# A minibinder against Thermomonas chemotaxis protein CheW

CheW target sequence: MADLYPFLAPSEGLDRSQTPPAPAGERWLRVTLDEDRYAVELLRVQEVVRMLPIIAIRGASPSLMGVMNLRGQVVPVHDLGRWLRRASVEIDERARIVVLEHQDELLGVLVTAVTDVITLSSEQIEPPALGARDKIGMGIARTPGAPPTVLLDATVLFD

Starting binder sequence: MSKLERIIEALLEILEDDIPDEIKVHLLDKWIERHAADFPTDEDFIEYLMIVLFGRDEAFELPQ

Co-folded model of the target and the binder:
Amino acid sequence: MADLYPFLAPSEGLDRSQTPPAPAGERWLRVTLDEDRYAVELLRVQEVVRMLPIIAIRGASPSLMGVMNLRGQVVPVHDLGRWLRRASVEIDERARIVVLEHQDELLGVLVTAVTDVITLSSEQIEPPALGARDKIGMGIARTPGAPPTVLLDATVLFD
Amino acid sequence: MSKLERIIEALLEILEDDIPDEIKVHLLDKWIERHAADFPTDEDFIEYLMIVLFGRDEAFELPQ
Repeated sequence: MADLYPFLAPSEGLDRSQTPPAPAGERWLRVTLDEDRYAVELLRVQEVVRMLPIIAIRGASPSLMGVMNLRGQVVPVHDLGRWLRRASVEIDERARIVVLEHQDELLGVLVTAVTDVITLSSEQIEPPALGARDKIGMGIARTPGAPPTVLLDATVLFD
Repeated sequence: MSKLERIIEALLEILEDDIPDEIKVHLLDKWIERHAADFPTDEDFIEYLMIVLFGRDEAFELPQ
């Protein structure tokens, strides 16, 4: 049977154990808030979707915008800007909701844009500043000649 | 509206989105993980993908 989907070749696409795995937690989805760079752990990313209608609800979290109907499933949505105590995300055609999974729960994070997948070694990661109070950052990734990327602990949103 | 229609919609949204291919590859892997178990065999799953992606003239009904 000839391969009909090069990116989904039957033996290779369905048997990911044949591909050398990147270490878990070292691959990150890079996103933006305005022009600033952030990242979340790729292993938690289940979907990236365009803006859907959000039904506003009052919640305990300042970042919570409300809920969306993701093909019949009710998923809470947080604004990245509000989560970081900054201005809300400006929504245009680049805006995406990054759907994350943790312990069989889903939630979405609205971001200005998604940009790439990065792989980081421990040498590229600086720990967060001493005394950081919000505890949402896991570190800062630096590449020479490029703006920094703040690594976010998205599991905080599930609490 | 059916479970199958929602599964197809999710796949098409990944394929049609204007985001980098490396992100799409990850999302497709996750889509496969979520939905491959809904098919009796890998061959049924591949045939379904073929119909959805390339040939809608012959409907293939999945087990419910």

All structures and outcomes here came from computer prediction, and none was measured in an experiment.

## Helix 2 and the target's Leu29

The first design made the changes I23V+L28E+D42I. In the binder's helix 2, Ile23 had rested against target Leu29, Val114 and Asp116, while Leu28 and Asp42 had no lasting contact with CheW. The design was predicted to bind much more weakly than the start and could not be placed reliably on the target. Valine may have underfilled a hydrophobic contact, although the other changes could have disturbed the binder's fold.

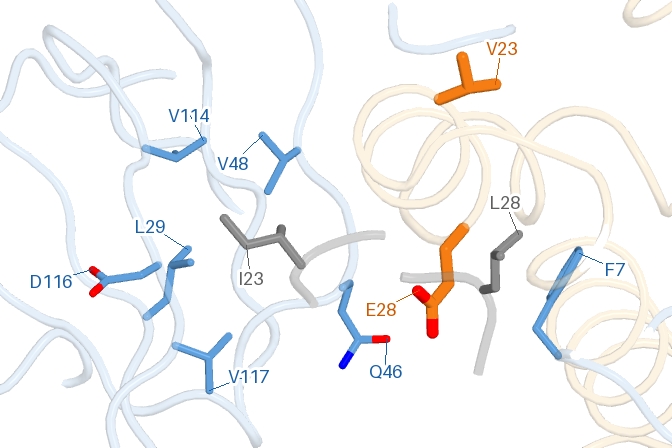
I23V and L28E laid onto the earlier pose near target Leu29, Val114 and Asp116, with old side chains gray, new ones orange and target residues blue. The close-ups each come from a single predicted structure, whose polar contacts are dashed; only those that persist from model to model count as bonds in the text.

## Helix 1, the following loop and the target's arginines

In E16D+L53M, the binder's Glu16 had only grazed target Arg50, and Leu53 in helix 3 had no steady partner on CheW. Predicted binding stayed about the same, so the starting design was kept. Neither new residue made a lasting contact, though binder Lys30 gained a hydrogen bond to the backbone of target Leu43. Conservative changes probably mattered little at positions so loosely engaged in this pose.

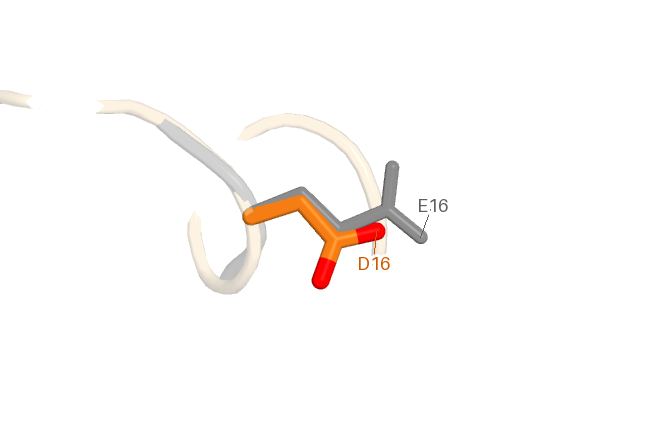
E16D, with no target residue close enough to be drawn.

R6D+D18V altered two light contacts: binder Arg6 had brushed target Arg71, and Asp18 had brushed target Arg50 and Arg96. Much weaker binding was predicted, with no dependable binding mode. Such faint contacts hardly explain the loss, though valine removed a negative charge near two arginines and may have suited the loop poorly.

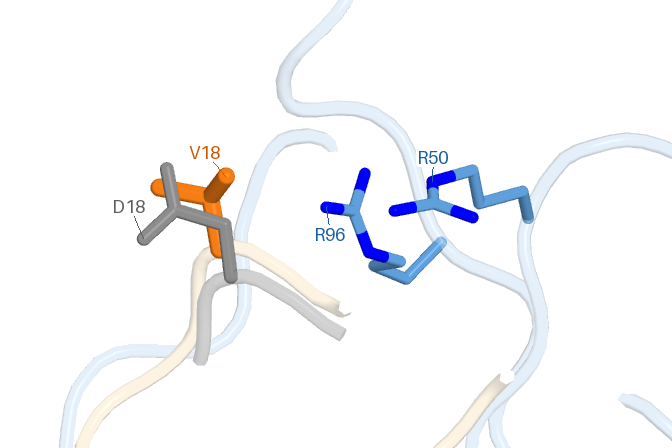
D18V beside target Arg50 and Arg96.

Next came R6K+P20N+F60L. The binder's Arg6 had lain at the edge of target Arg71, Pro20 had skimmed target Val114 and Thr115, and Phe60 had no regular contact. This design was predicted to bind more tightly and became the best design so far. The binder shifted: Asn20 settled against target Asp116, while Lys6 still only brushed Arg71 and Leu60 stayed uninvolved. Binder Glu22 moved away from Asp116 and gave up a hydrogen bond to the backbone of target Val117. Separating the two acids plausibly relieved repulsion, but no single change can take the credit.

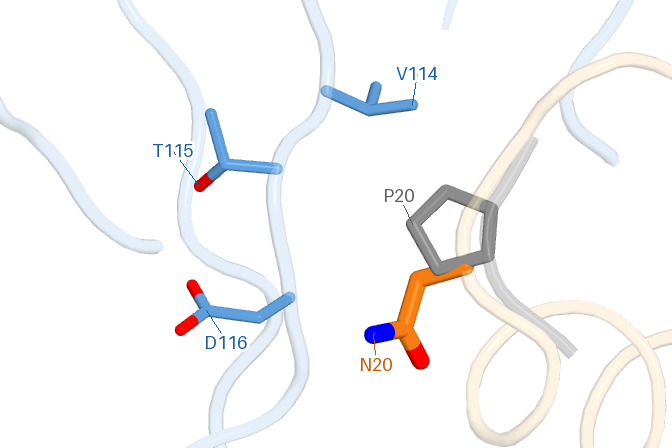
P20N beside target Val114, Thr115 and Asp116.

E9D+D17N+R34F+D44A was built on that design. The binder's Asp17 had formed salt bridges with target Arg50 and Arg96. Arg34 had hydrogen-bonded to the backbone of target Gln46 and lain against Glu47, close to the like charge of Arg71. Glu9 and Asp44 had no stable contacts. Tighter binding was predicted, and all four changes were carried forward.

Asp9 now formed a salt bridge with target Arg71, and Asn17 hydrogen-bonded to target Arg96 and the backbone of Val48. Phe34 and Ala44 made no steady contacts. Binder Met1 also met Arg71, and Glu13 engaged target Val49 and the Arg50 backbone. Trading a nearby positive charge for an acidic partner probably suited Arg71, while the amide of Asn17, which can both donate and accept hydrogen bonds, may have fitted the strand edge.

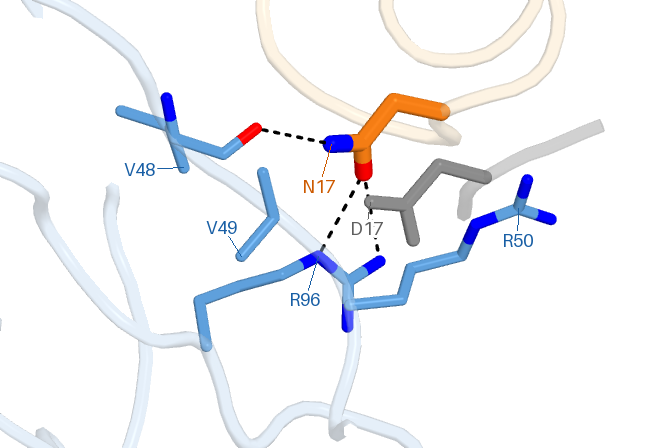
D17N among target Val48, Val49, Arg50 and Arg96.

## The strand from Gln46 to Val49 and its flanks

N17E+I23F+K30V changed three contacting residues of the binder. Asn17 had bonded to target Val48 and Arg96, Ile23 had sat against Leu29, Val114 and Asp116, and Lys30 had bonded to the Leu43 backbone. The design was predicted to bind far more weakly than the best design so far, and its position was uncertain. Glutamate and valine lack the side-chain hydrogen-bond donors of the residues they replaced, and phenylalanine may have been too bulky.

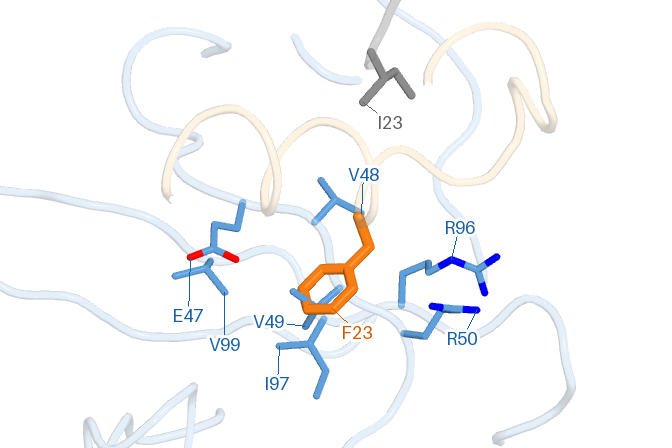
I23F laid onto the earlier pose, with target Glu47, Val48, Arg50 and Arg96 among the residues drawn.

D9Y+E13L+E22M replaced three binder acids. Asp9 had paired with target Arg71, Glu13 with Arg50, and Glu22 with Arg27; the latter two had also touched target Val49 and Val117, respectively. Predicted binding was much weaker, and no credible complex emerged. Uncharged side chains cannot form those salt bridges, which likely left the arginine-rich surface poorly matched.

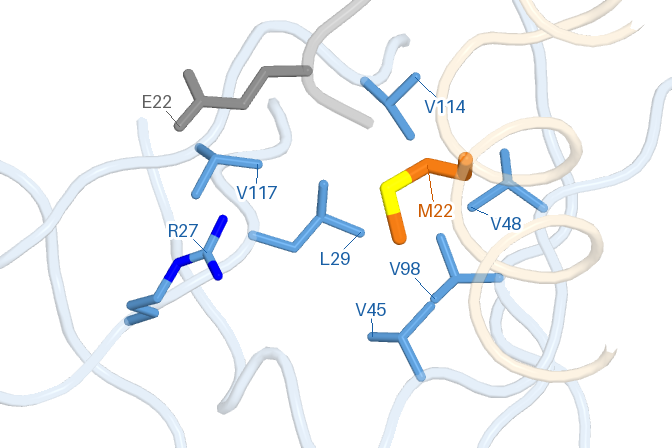
E22M laid onto the earlier pose near target Arg27, Val114 and Val117.

In E16K+N17K+K30R, binder Glu16 had by now formed a salt bridge with target Arg50, Asn17 had bonded to target Val48 and Arg96, and Lys30 to the Leu43 backbone. This design was expected to bind far more weakly and lacked a trustworthy placement. Two new lysines facing Arg50 and Arg96 probably introduced repulsion.

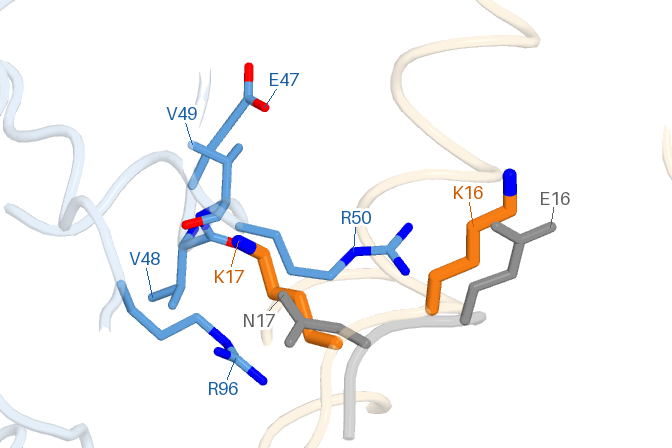
N17K and E16K laid onto the earlier pose near target Val48, Arg50 and Arg96.

E13N+E16G+A37G changed both binder glutamates that had paired with target Arg50. Glu13 had also touched target Val49 and the Arg50 backbone, whereas Ala37 had no lasting contact. The prediction was for much weaker binding, with the binder's location unresolved. Losing both acids was a likely cause, and the glycines may also have loosened their helices.

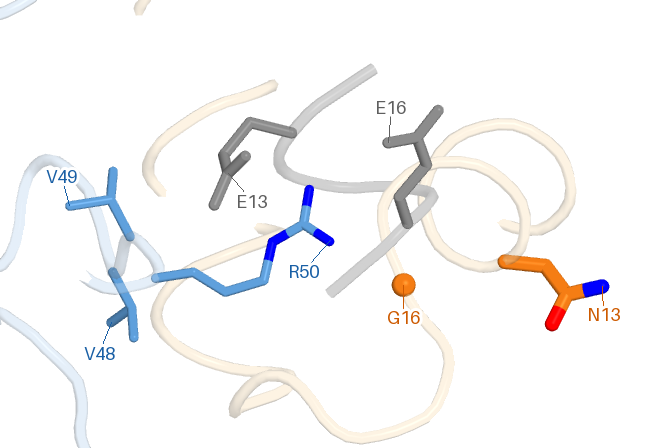
E13N and E16G laid onto the earlier pose beside target Val48, Val49 and Arg50.

The next design carried K6R+N17Q+N20G+E22R. Binder Lys6 had leaned on target Arg71, Asn17 had bonded to Val48 and Arg96, Asn20 had touched Asp116, and Glu22 had met Arg27 and Val117. It was predicted to bind much more weakly, with no clear docking arrangement. Arg22 would have put a positive charge by target Arg27, and glutamine may have been too long to reproduce the bonds of Asn17.

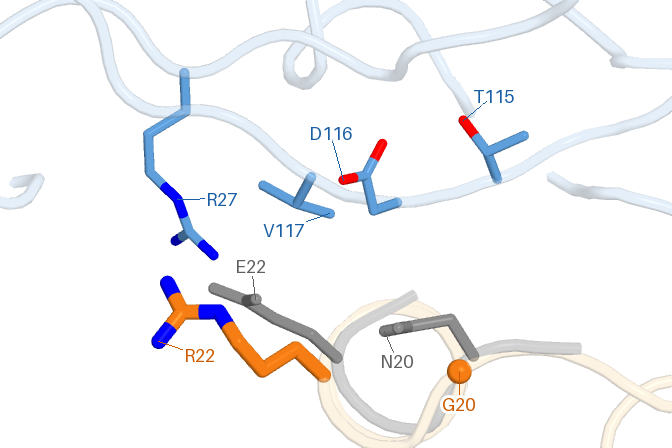
E22R and N20G laid onto the earlier pose near target Arg27, Thr115, Asp116 and Val117.

In D9W+A10G+N17R+F34M, binder Asp9 and Ala10 had both touched target Arg71, Asp9 through a salt bridge. Asn17 had bonded to target Val48 and Arg96, and Phe34 had no steady partner. Far weaker binding was computed, and no reliable structure of the pair resulted. Tryptophan removed the countercharge for Arg71, while Arg17 probably crowded and repelled the target's Arg50 and Arg96.

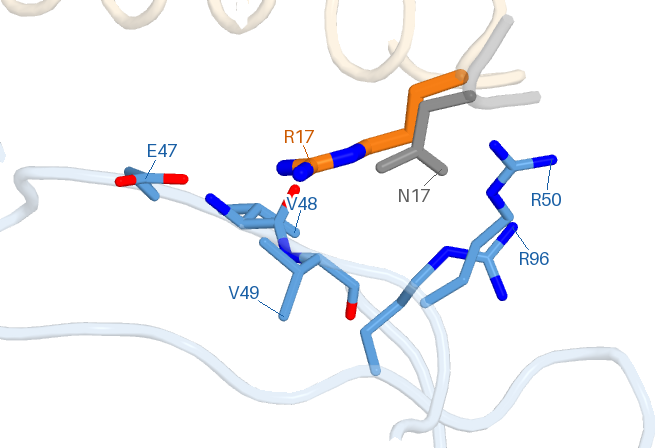
N17R laid onto the earlier pose near target Val48, Arg50 and Arg96.

## The loop facing Val48 and Val114

I19L+L49M changed binder Ile19, which had nestled against target Val48 and Val114, and Leu49, which had no steady contact. The design was predicted to bind more tightly and took over as the best design so far. Leu19 touched the same two valines, and Met49 stayed off the interface. Binder Lys30 gained contact with target Gln46, while Asn20 left target Asp116 and Ile23 left Val114. Leucine's different branching may have fitted better, but the contacts do not clearly explain the gain or separate the two changes.

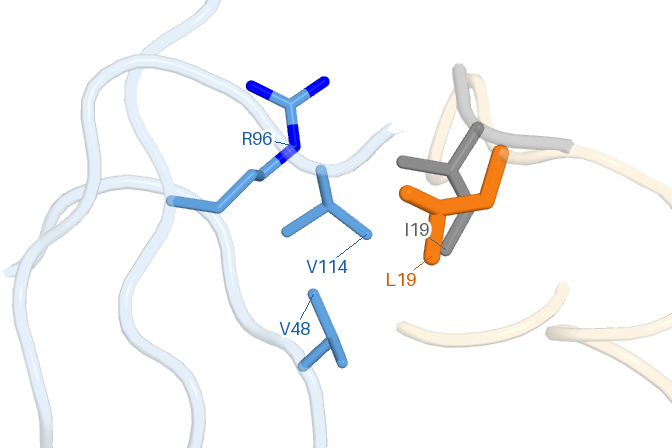
I19L beside target Val48, Arg96 and Val114.

L12E+N17S+I51G followed from that design. Binder Asn17 had lain against target Arg50 and Arg96 and bonded to Arg96 and the Val48 backbone; Leu12 and Ile51 had no regular target contacts. Predicted binding became much weaker. The binder moved, and none of the new residues held on to CheW. Binder Asp18 found a salt bridge with target Arg96, but Asp9 lost Arg71 and Glu13 lost Val49. Serine was perhaps too short, and removing two hydrophobic side chains may have destabilized the binder.

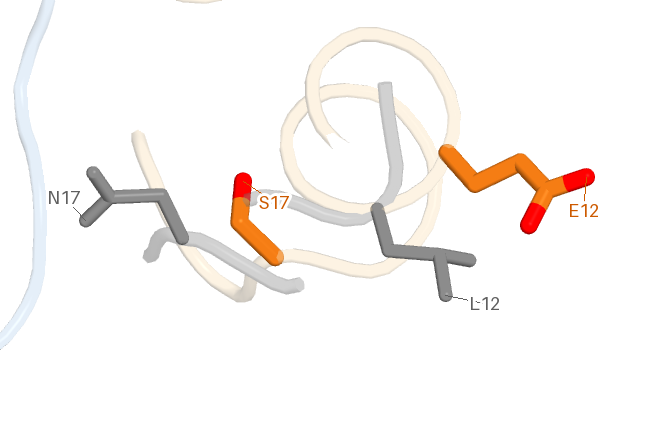
N17S and L12E, with the old binder laid onto the new pose and no target residue close enough to be drawn.

## Around Arg50 and along the neighboring strands

E13N+E16G returned to the two binder glutamates that had paired with target Arg50, Glu13 also touching Val49 and the Arg50 backbone. The design was predicted to bind far more weakly and had no well-defined position. This pair was therefore sufficient for a large loss without A37G, probably through lost charge pairing, a floppier helix end, or both.

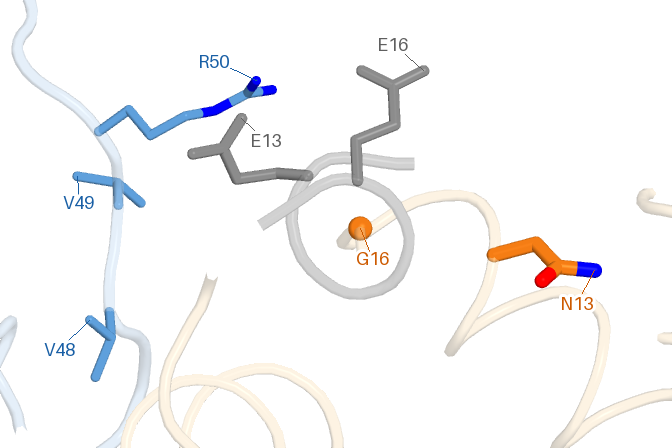
E13N and E16G laid onto the earlier pose at target Val48, Val49 and Arg50.

E13D+E16Q+E22K changed the same partners of target Arg50, along with binder Glu22, which had rested on target Val117. Binding was expected to be much weaker, and the complex was poorly determined. Aspartate kept the charge but shortened the reach, glutamine kept the reach but lost the charge, and Lys22 may have been unfavorable near target Arg27.

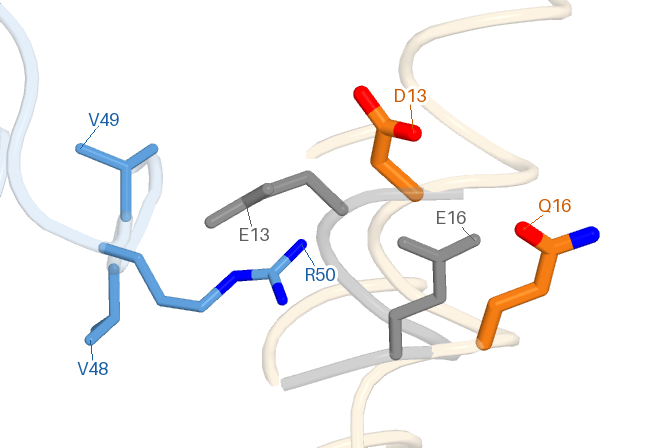
E13D and E16Q laid onto the earlier pose near target Val48, Val49 and Arg50.

In D9Q+L19V+E22K+L27W, binder Asp9 had paired with target Arg71, Leu19 had touched Val48 and Val114, Glu22 had touched Val117, and Leu27 had lain over Glu47 and Val48. Much weaker binding was predicted, without a convincing placement. Besides the loss of two acids, valine may have left a gap and tryptophan may have crowded the strand.

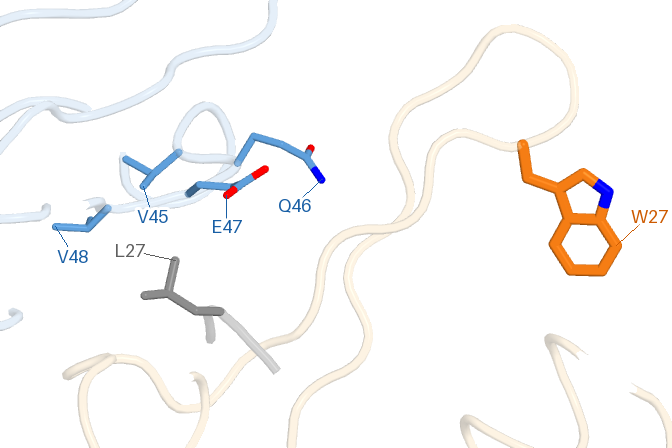
L27W laid onto the earlier pose beside target Val45, Gln46, Glu47 and Val48.

E13D+F34K+A37S+M49I changed binder Glu13, the partner of target Val49 and Arg50, and Phe34, which had grazed target Gln46. Ala37 and Met49 had no lasting contacts. The design was predicted to bind more weakly. Asp13 paired with target Arg71 instead, binder Glu16 lost its salt bridge with Arg50, and the other new residues made no steady contact. Arg71 apparently did not make up for Arg50, which suggested that glutamate's length mattered at position 13.

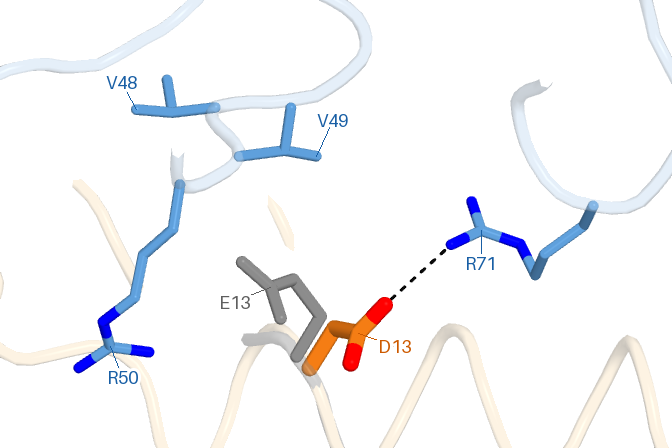
E13D among target Val48, Val49, Arg50 and Arg71.

In E16G+D29R, binder Glu16 had formed a salt bridge with target Arg50, and Asp29 had no stable contact. Far weaker binding was predicted. The binder shifted, with Gly16 making no steady contact and Arg29 just reaching target Leu8. Glu16 had been replaceable by another acid in the starting pose, so losing the charge or adding glycine's flexibility may have mattered, though D29R could have contributed.

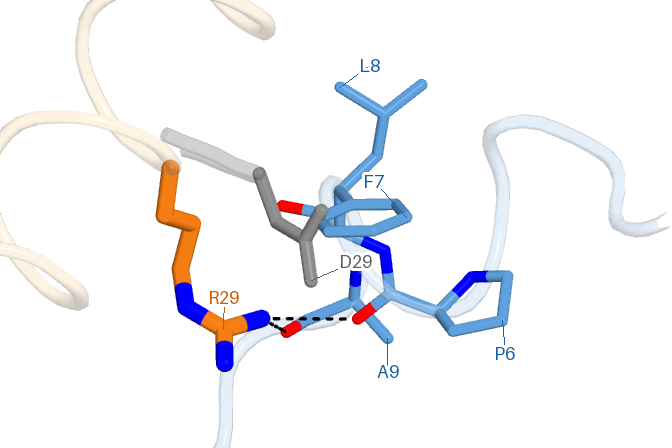
D29R near target Pro6, Phe7, Leu8 and Ala9, with the old binder laid onto the new pose.

K3Q+N17S changed binder Lys3, which had no regular contact, and Asn17, which had touched target Arg50 and bonded to Val48 and Arg96. This design was predicted to bind much more weakly and could not be positioned with confidence. Since both designs containing Ser17 fared poorly, a side chain too short to span those partners was the likelier cause.

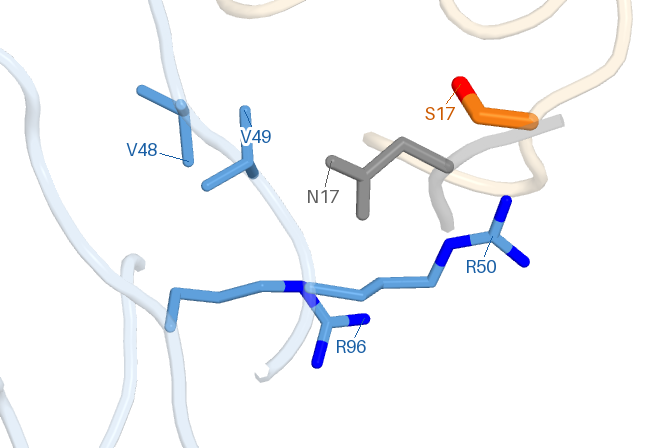
N17S laid onto the earlier pose near target Val48, Val49, Arg50 and Arg96.

## The whole interface

The best design overall combined R6K+P20N+F60L, E9D+D17N+R34F+D44A and I19L+L49M. It was predicted to bind much more tightly than the start, with a confidently modelled interface.

Its sequence: MSKLEKIIDALLEILENDLNDEIKVHLLDKWIEFHAADFPTDEAFIEYMMIVLFGRDEALELPQ

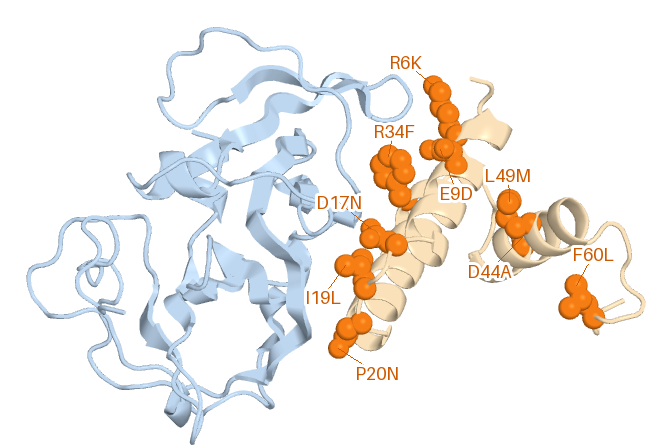
The final complex, with the target pale blue, the binder pale orange and side chains that differ from the start shown as orange spheres.

The predictions favored acids facing CheW's arginines: binder Asp9 for target Arg71, and Glu13 and Glu16 for Arg50. At binder position 17 they favored asparagine, linking target Arg96 to the Val48 backbone. Aspartate had served there at the start, whereas every design with a longer residue or serine was predicted to bind much more weakly.

Beside this polar network, the favored design used medium-sized aliphatic side chains: Leu19 against target Val48 and Val114, Ile23 against Leu29, and Leu27 against Glu47 and Val48. Binder Glu22 touched target Val117, and Lys30 bonded to the Leu43 backbone. His26, which was never changed, bonded to the backbone of target Leu42 and Val45.

The predictions argued against stripping the acids, adding positive charge at binder positions 16, 17 or 22, putting glycine into the helices, and placing valine or large aromatic rings among the aliphatic contacts. Because changes always came in groups, these patterns were better supported than the effect of any single residue.